Mutating a nanobody against a DUF7344 domain-containing protein

A phenylalanine on an acid-rich helix is the most distinctive residue of this site on a DUF7344 domain-containing protein from Natronolimnobius. The binder is a nanobody. All structures and binding effects described here are computed predictions, not laboratory measurements.

Target sequence: MNNQYGSIEDLEQATLDESIDDVLRLLAQPYVRTTIRTLYSRPDTTVEQIAVVTAGSVAVTDDHITTKEEFDEIQLHLYHATLPRLERYGWIDFDYEADTVTETGIPDPIYAFLGVDMDE

Starting binder: QVQLQESGGGLVQAGDSLRLSCAASGRNFSNWVMGWFRQAPGKEREFVAASLLINLVADSVKGRFTISRNNAKNTVYLQMNSLKPEDTAVYYCVADEDLSLSLVDDPDYWDYWGQGTQVTVSS

Backbone model:
């Protein structure tokens, strides 16, 4: 196993209460990955900070200038899909009234699987 | 004392490019939100662009305008390409220390405004 990435076996052990197929489908979503990466660097953060990281990741990859409308759409997706799903896994505490997101239980093998060895 | 000084406005033809500059002074602005609004005669102030960790533009100028900044000079720029008569307005530089990016398009939430520079685009 590469020292920077977790194995499927490590992931299976860390997520015993969940189907590995469901976890892999979750991690296939770009907004999930940017959320988890943000929380690695900032375990107490805001929806806006996650949206900034997400928009910045798209802008660098696609050489794209983000419009205000596109930024608002990212925030809506985080509010209504990404963050509630991560909260159902018990991985975050999402306070939608305060716009805060706190890491509460993301297993270390999830971080390792995503390769978050680069501290931002 | 915070001061914002716009420059680069003028009269141009449709299709031309123009670059506006805004020099900020009185403190370090590298962690501030900086941006541009415009106001055409008889219209309300309209969001154009903002820059912090990411750059945001209004949908109406996407592909034509870009915002950039030079933190060493405390300066923000608006590059305006493919100008149209509809872009005729007074352009204001704006700055705020802690404005949420979700609020950048509301002129009432910006604490600091420049004096404005006129951009006129003739057909």
């Amino acid at each position: 196993m590469n020292n920077q990435y977790g194995s499927i076996e490590d992931l299976e052990q860390a997520t015993l209460d969940e189907s590995i197929d469901d976890v892999l489908r979750l991690l296939a979503q770009p907004y999930v990955r940017t959320t988890i990466r943000t929380l690695y660097s900032r375990p107490d953060t805001t929806v806006e900070q996650i949206a900034v990281v997400t928009a910045g990741s798209v802008a660098v990859t696609d050489d794209h200038i983000t419009t205000k409308e596109e930024f608002d759409e990212i925030q809506l997706h985080l509010y209504h899909a990404t963050l509630p799903r991560l909260e159902r896994y018990g991985w975050i505490d999402f306070d939608y009234e305060a716009d805060t997101v706190t890491e509460t239980g993301i297993p270390d093998p999830i971080y390792a699987f995503l390769g978050v060895d680069m501290d931002e | 004392q915070v001061q914002l000084q716009e420059s680069g406005g003028g009269l141009v033809q449709a299709g031309d490019s123009l670059r506006l500059s805004c020099a900020a002074s009185g403190r370090n602005f590298s962690n501030w939100v900086m941006g541009w609004f415009r106001q055409a005669p008889g219209k309300e102030r309209e969001f154009v662009a903002a820059s912090l960790l990411i750059n945001l533009v209004a949908d109406s100028v996407k592909g034509r305008f870009t915002i950039s900044r030079n933190n060493a000079k405390n300066t923000v720029y608006l590059q305006m390409n493919s100008l149209k008569p509809e872009d005729t307005a007074v352009y204001y530089c704006v700055a705020d220390e802690d404005l949420s990016l979700s609020l950048v398009d509301d002129p009432d939430y910006w604490d600091y405004w420049g004096q404005g520079t006129q951009v006129t685009v003739s057909s």

Numbering is sequential along each chain and follows no antibody scheme. At the start, the binder's CDR2 loop lies along target residues Ile65 to Lys68 and reaches Val52 and Phe71, while CDR3 meets target Glu48, Lys68 and Phe71. Each mutant is made from the running best, initially the starting binder.

1. Q: Does mutating leucine 56 to tyrosine, aspartate 59 to isoleucine and leucine 101 to serine compromise recognition of the target? A: Yes, predicted recognition is badly compromised, and the mutant is dropped. Both leucines originally rest against target Phe71, and binder Asp59 hydrogen-bonds to target Thr67. The mutant cannot be placed reliably. Disturbed nonpolar packing around Phe71 is a plausible cause, though no single mutation can be blamed.

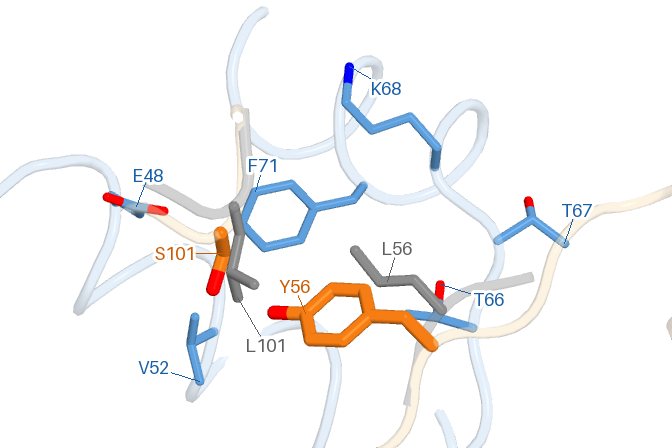
Leucine 101 to serine and leucine 56 to tyrosine, with old side chains gray, new ones orange and target residues, including Glu48, Thr66 and Phe71, blue. The close-ups each come from a single predicted structure, whose polar contacts are dashed; only those that persist from model to model count as bonds in the text.

2. Q: Does aspartate 105 to glutamate make the nanobody bind better? A: No, it is predicted to bind worse, so aspartate stays. Binder Asp105 forms a salt bridge with target Lys68, while the mutant's position on the target is uncertain. Glutamate keeps the charge but is one carbon longer, which suggests that reach matters here.

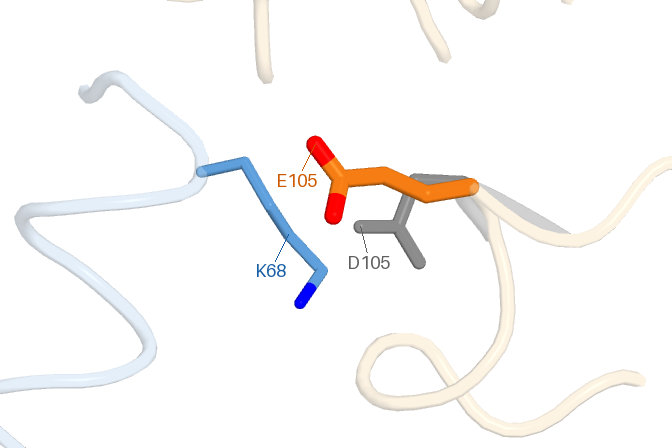
Aspartate 105 to glutamate, beside target Lys68.

3. Q: Does leucine 56 to phenylalanine leave binding better or worse than in the running best? A: Far worse, by prediction, and leucine is kept. Binder Leu56 sits against target Thr66 and Phe71, and with phenylalanine no dependable complex emerges. Both side chains are hydrophobic, so the likely problem is fitting a larger, rigid ring where a branched chain sits.

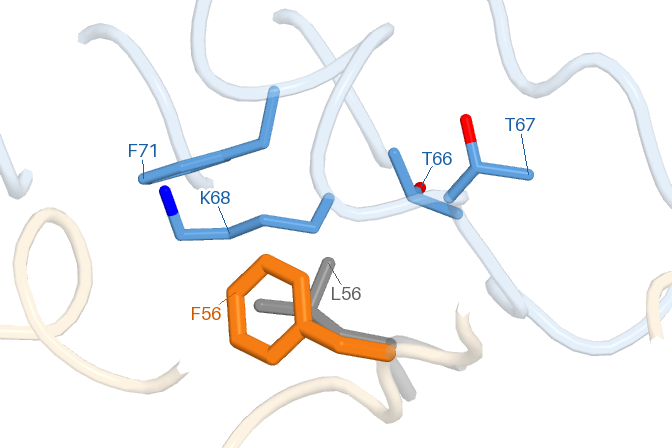
Leucine 56 to phenylalanine, with target Thr66, Thr67, Lys68 and Phe71.

4. Q: Is it worth combining leucine 53 to isoleucine, leucine 56 to phenylalanine and serine 102 to asparagine? A: Probably not; binding is predicted to fall, and none is kept. Beforehand, binder Leu53 touches target Val52, and binder Ser102 makes backbone hydrogen bonds with target Glu48 and Lys68. The new contacts cannot be read with confidence. Phenylalanine 56, already harmful alone, could account for the loss.

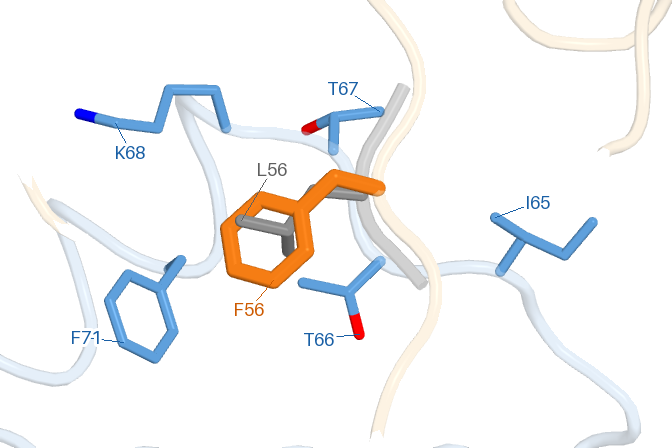
Leucine 56 to phenylalanine, among target residues including Ile65, Thr66 and Phe71.

5. Q: Does aspartate 105 to serine sacrifice binding strength? A: Yes, predicted strength falls, so aspartate again stays. Neutral serine cannot replace the salt bridge to target Lys68, and the mutant finds no convincing placement. Taken with the glutamate result, this suggests that both charge and length count.

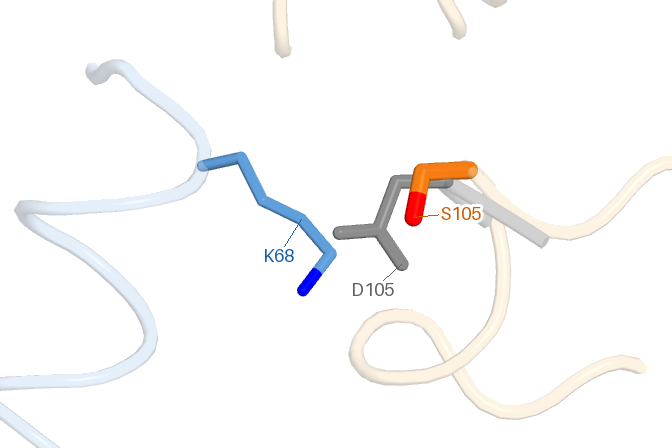
Aspartate 105 to serine, beside target Lys68.

6. Q: Do aspartate 59 to serine and aspartate 106 to tyrosine compromise recognition? A: No, predicted recognition improves, and this becomes the running best. Binder Asp59 hydrogen-bonds to target Thr67 but lies near the like charge of target Glu69; serine only grazes both. Binder position 106 has no lasting contact before or after, and binder Ser102 loses its bond to target Glu48. Shedding two negative charges may suit this acidic target, but neither mutation can be credited alone.

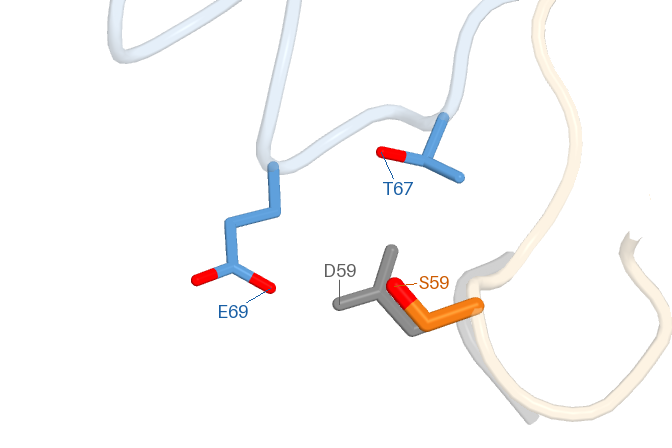
Aspartate 59 to serine, with target Thr67 and Glu69.

7. Q: Do valine 57 to proline, leucine 101 to serine and serine 102 to threonine improve binding? A: No, modelled binding is far worse, and all three are discarded. Binder Val57 pairs its backbone with those of target Thr66 and Lys68, while binder Leu101 and Ser102 together engage target Glu48, Phe71 and Lys68. No trustworthy arrangement is found for the mutant. Proline lacks a backbone amide hydrogen and serine lacks leucine's nonpolar bulk, so either could undo these contacts.

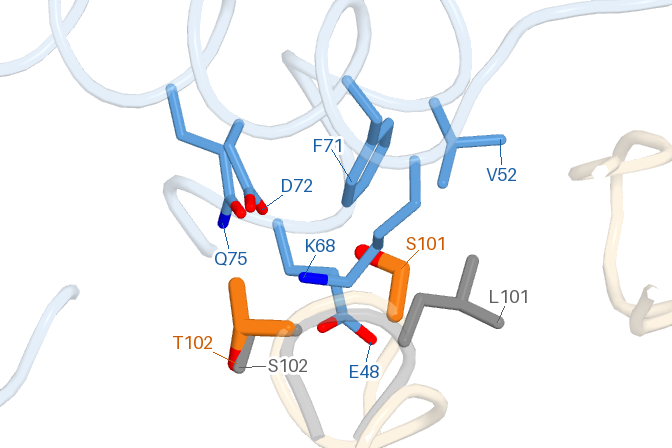
Serine 102 to threonine and leucine 101 to serine, overlaid on the earlier design's pose near target Glu48, Lys68 and Phe71.

8. Q: Is binding better or worse with leucine 53 to methionine, isoleucine 54 to valine and leucine 56 to aspartate? A: Far worse in the prediction, so the running best stands. The three original side chains together cover target Val52, Thr66 and Phe71, whereas the mutant's contacts are unresolved. Putting a charge against Phe71 is a likely cost, although the other mutations may contribute.

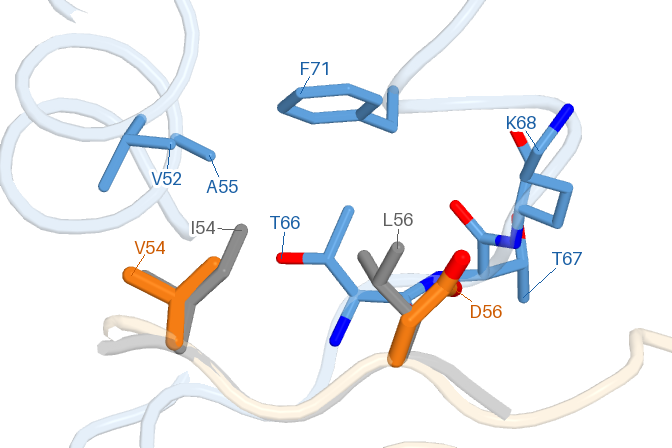
Leucine 56 to aspartate and isoleucine 54 to valine, overlaid on the earlier design's pose near target Val52, Thr66 and Phe71.

9. Q: Is valine 57 to isoleucine worth making? A: Not for binding; little change is expected, and valine stays. Both side chains lean on target Ile65 and Thr67, and the backbone bonds to target Thr66 and Lys68 persist. Isoleucine shares valine's nonpolar, branched character, and its extra carbon apparently adds little.

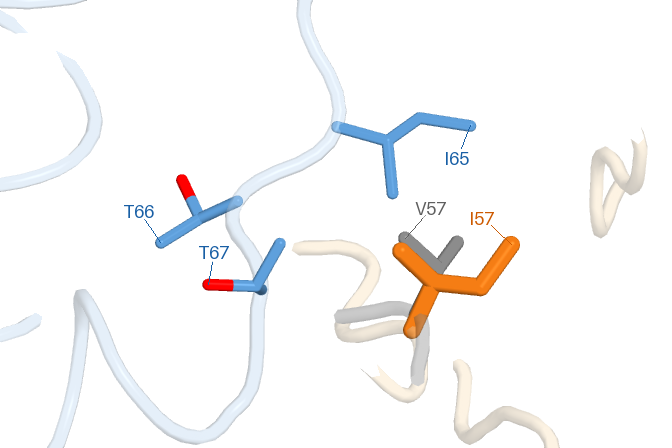
Valine 57 to isoleucine, with target Ile65, Thr66 and Thr67.

10. Q: Do serine 59 to aspartate, serine 100 to glycine and tryptophan 110 to tyrosine sacrifice strength? A: No, predicted strength is roughly preserved, though the mutant is not adopted. Aspartate returns a negative charge near target Glu69, glycine gives up a hydrogen bond to target Glu48, and binder position 110 makes no steady contact either way. The contacts do not explain the even result, which cautions against crediting position 59 alone for the earlier gain.

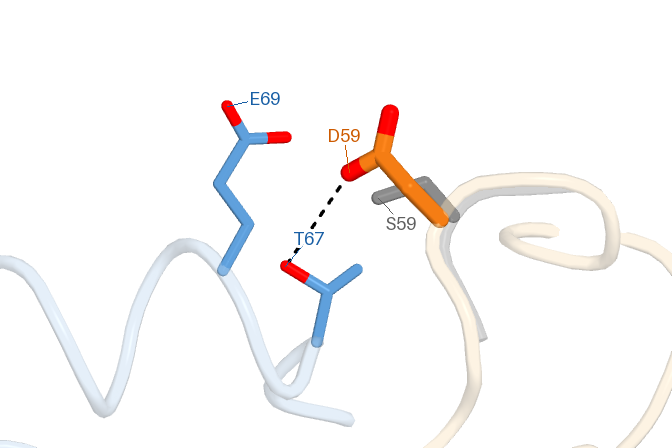
Serine 59 to aspartate, with target Thr67 and Glu69.

11. Q: Does valine 57 to glutamate compromise recognition? A: Yes, computed recognition suffers, and valine is retained. Glutamate keeps the same backbone bonds and still lies against target Ile65 and Thr67. The loss therefore seems to come from side-chain chemistry, perhaps the cost of holding a carboxylate beside nonpolar Ile65 on an already acidic surface.

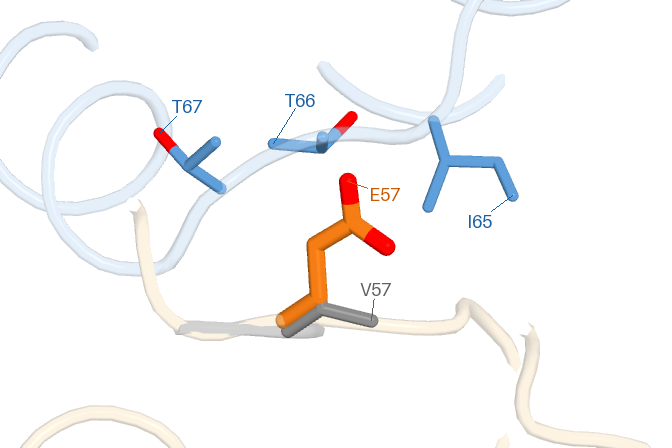
Valine 57 to glutamate, with target Ile65, Thr66 and Thr67.

12. Q: Do leucine 53 to phenylalanine, serine 59 to glutamate and serine 102 to alanine make the nanobody bind better? A: No, predicted binding stays about the same, and the running best is unchanged. Phenylalanine only brushes target Val52, where leucine makes fuller contact, and glutamate brings a like charge near target Glu69. Alanine keeps the backbone bond to target Lys68, suggesting that serine's hydroxyl is dispensable there.

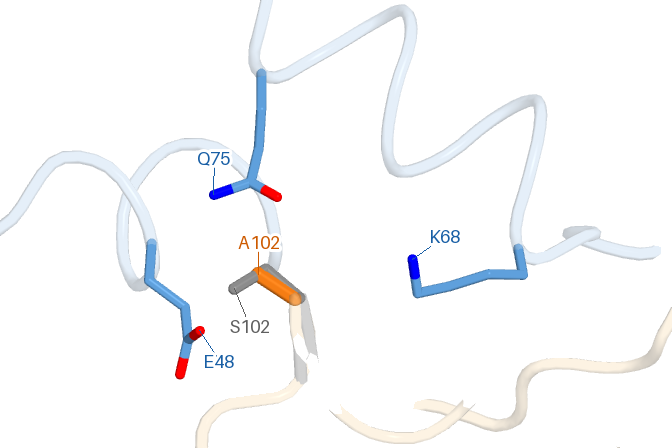
Serine 102 to alanine, with target Glu48, Lys68 and Gln75.

13. Q: Does leucine 52 to arginine leave binding better or worse than in the running best? A: Better, as modelled, and the mutation is carried forward. Binder Leu52 has no stable target contact, but the long, positive arginine forms a salt bridge with target Glu48. That pairing appears to outweigh the lost contact between binder Ile54 and target Phe71.

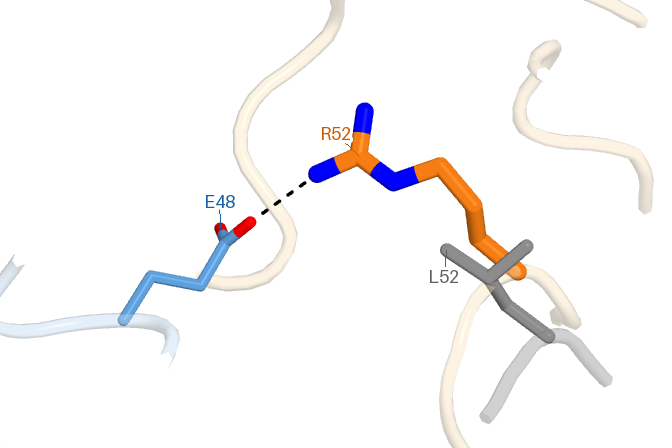
Leucine 52 to arginine, beside target Glu48.

14. Q: Are leucine 53 to aspartate, asparagine 55 to leucine and tryptophan 110 to tyrosine worth making together? A: Probably, yes; a gain in binding is predicted, giving a new running best. Where binder Asn55 only skims target Thr66, leucine makes a backbone-to-backbone bond with it and nestles against target Ile65. Binder Leu53, by now just grazing target Gln49 and Val52, gives way to an aspartate that rests on Val52. Binder Ile54 regains target Phe71, and the binder's own Thr66 meets target Ile65, while position 110 still lacks steady contact. A closer CDR2 fit may explain the gain, but no mutation is isolated.

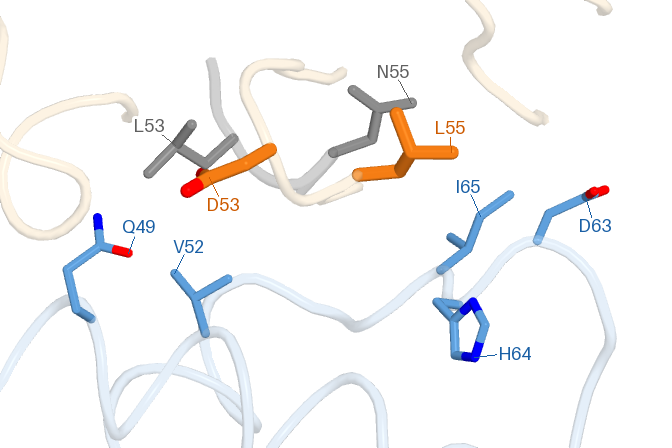
Asparagine 55 to leucine and leucine 53 to aspartate, near target Gln49, Val52 and Ile65.

15. Q: Do leucine 56 to aspartate, valine 57 to leucine and leucine 101 to arginine sacrifice strength? A: Yes, predicted strength drops sharply, and the mutant is set aside. Both leucines that touch target Phe71 become charged, and the side chain against target Ile65 and Thr67 changes shape. With no reliable complex to inspect, loss of the hydrophobic patch remains an inference.

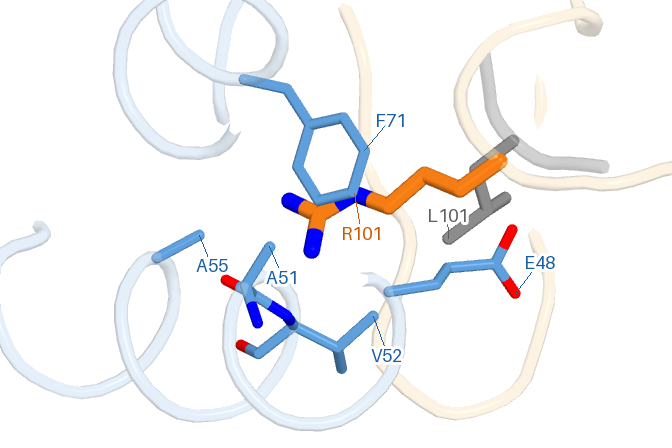
Leucine 101 to arginine, overlaid on the earlier design's pose near target Glu48, Val52 and Phe71.

The overall best is mutant 14, which differs from the start by Arg52, Asp53, Leu55, Ser59, Tyr106 and Tyr110. It is predicted to bind far better than the starting binder, with moderate confidence in the modelled interface.

Final binder: QVQLQESGGGLVQAGDSLRLSCAASGRNFSNWVMGWFRQAPGKEREFVAASRDILLVASSVKGRFTISRNNAKNTVYLQMNSLKPEDTAVYYCVADEDLSLSLVDYPDYYDYWGQGTQVTVSS

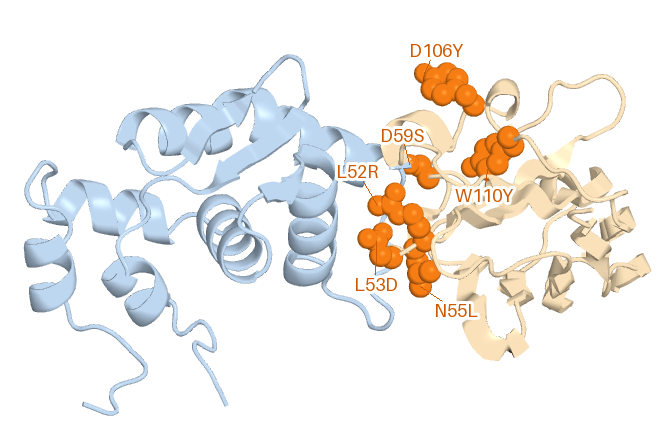
The whole final complex, with the target pale blue, the binder pale orange and side chains that differ from the start as orange spheres.

Against this target, the predictions favor branched, nonpolar side chains around target Phe71, supplied by binder Ile54, Leu56 and Leu101. They also favor CDR2 backbone pairing with target Thr66 and Lys68, with leucine at binder position 55 and valine or isoleucine at 57 covering target Ile65. Around this core they favor complementary charges: binder Arg52 for target Glu48, and binder Asp105 for target Lys68. Binder Lys62 also pairs with target Glu70, though it is never varied.

Binder positions 53, 59, 100 and 102 look more forgiving, at least in the combinations tried. The predictions argue against phenylalanine at 56, glutamate at 57, and glutamate or serine at 105. On the less direct evidence of combined mutations, they also argue against proline at 57 and polar or charged replacements for Leu56 and Leu101.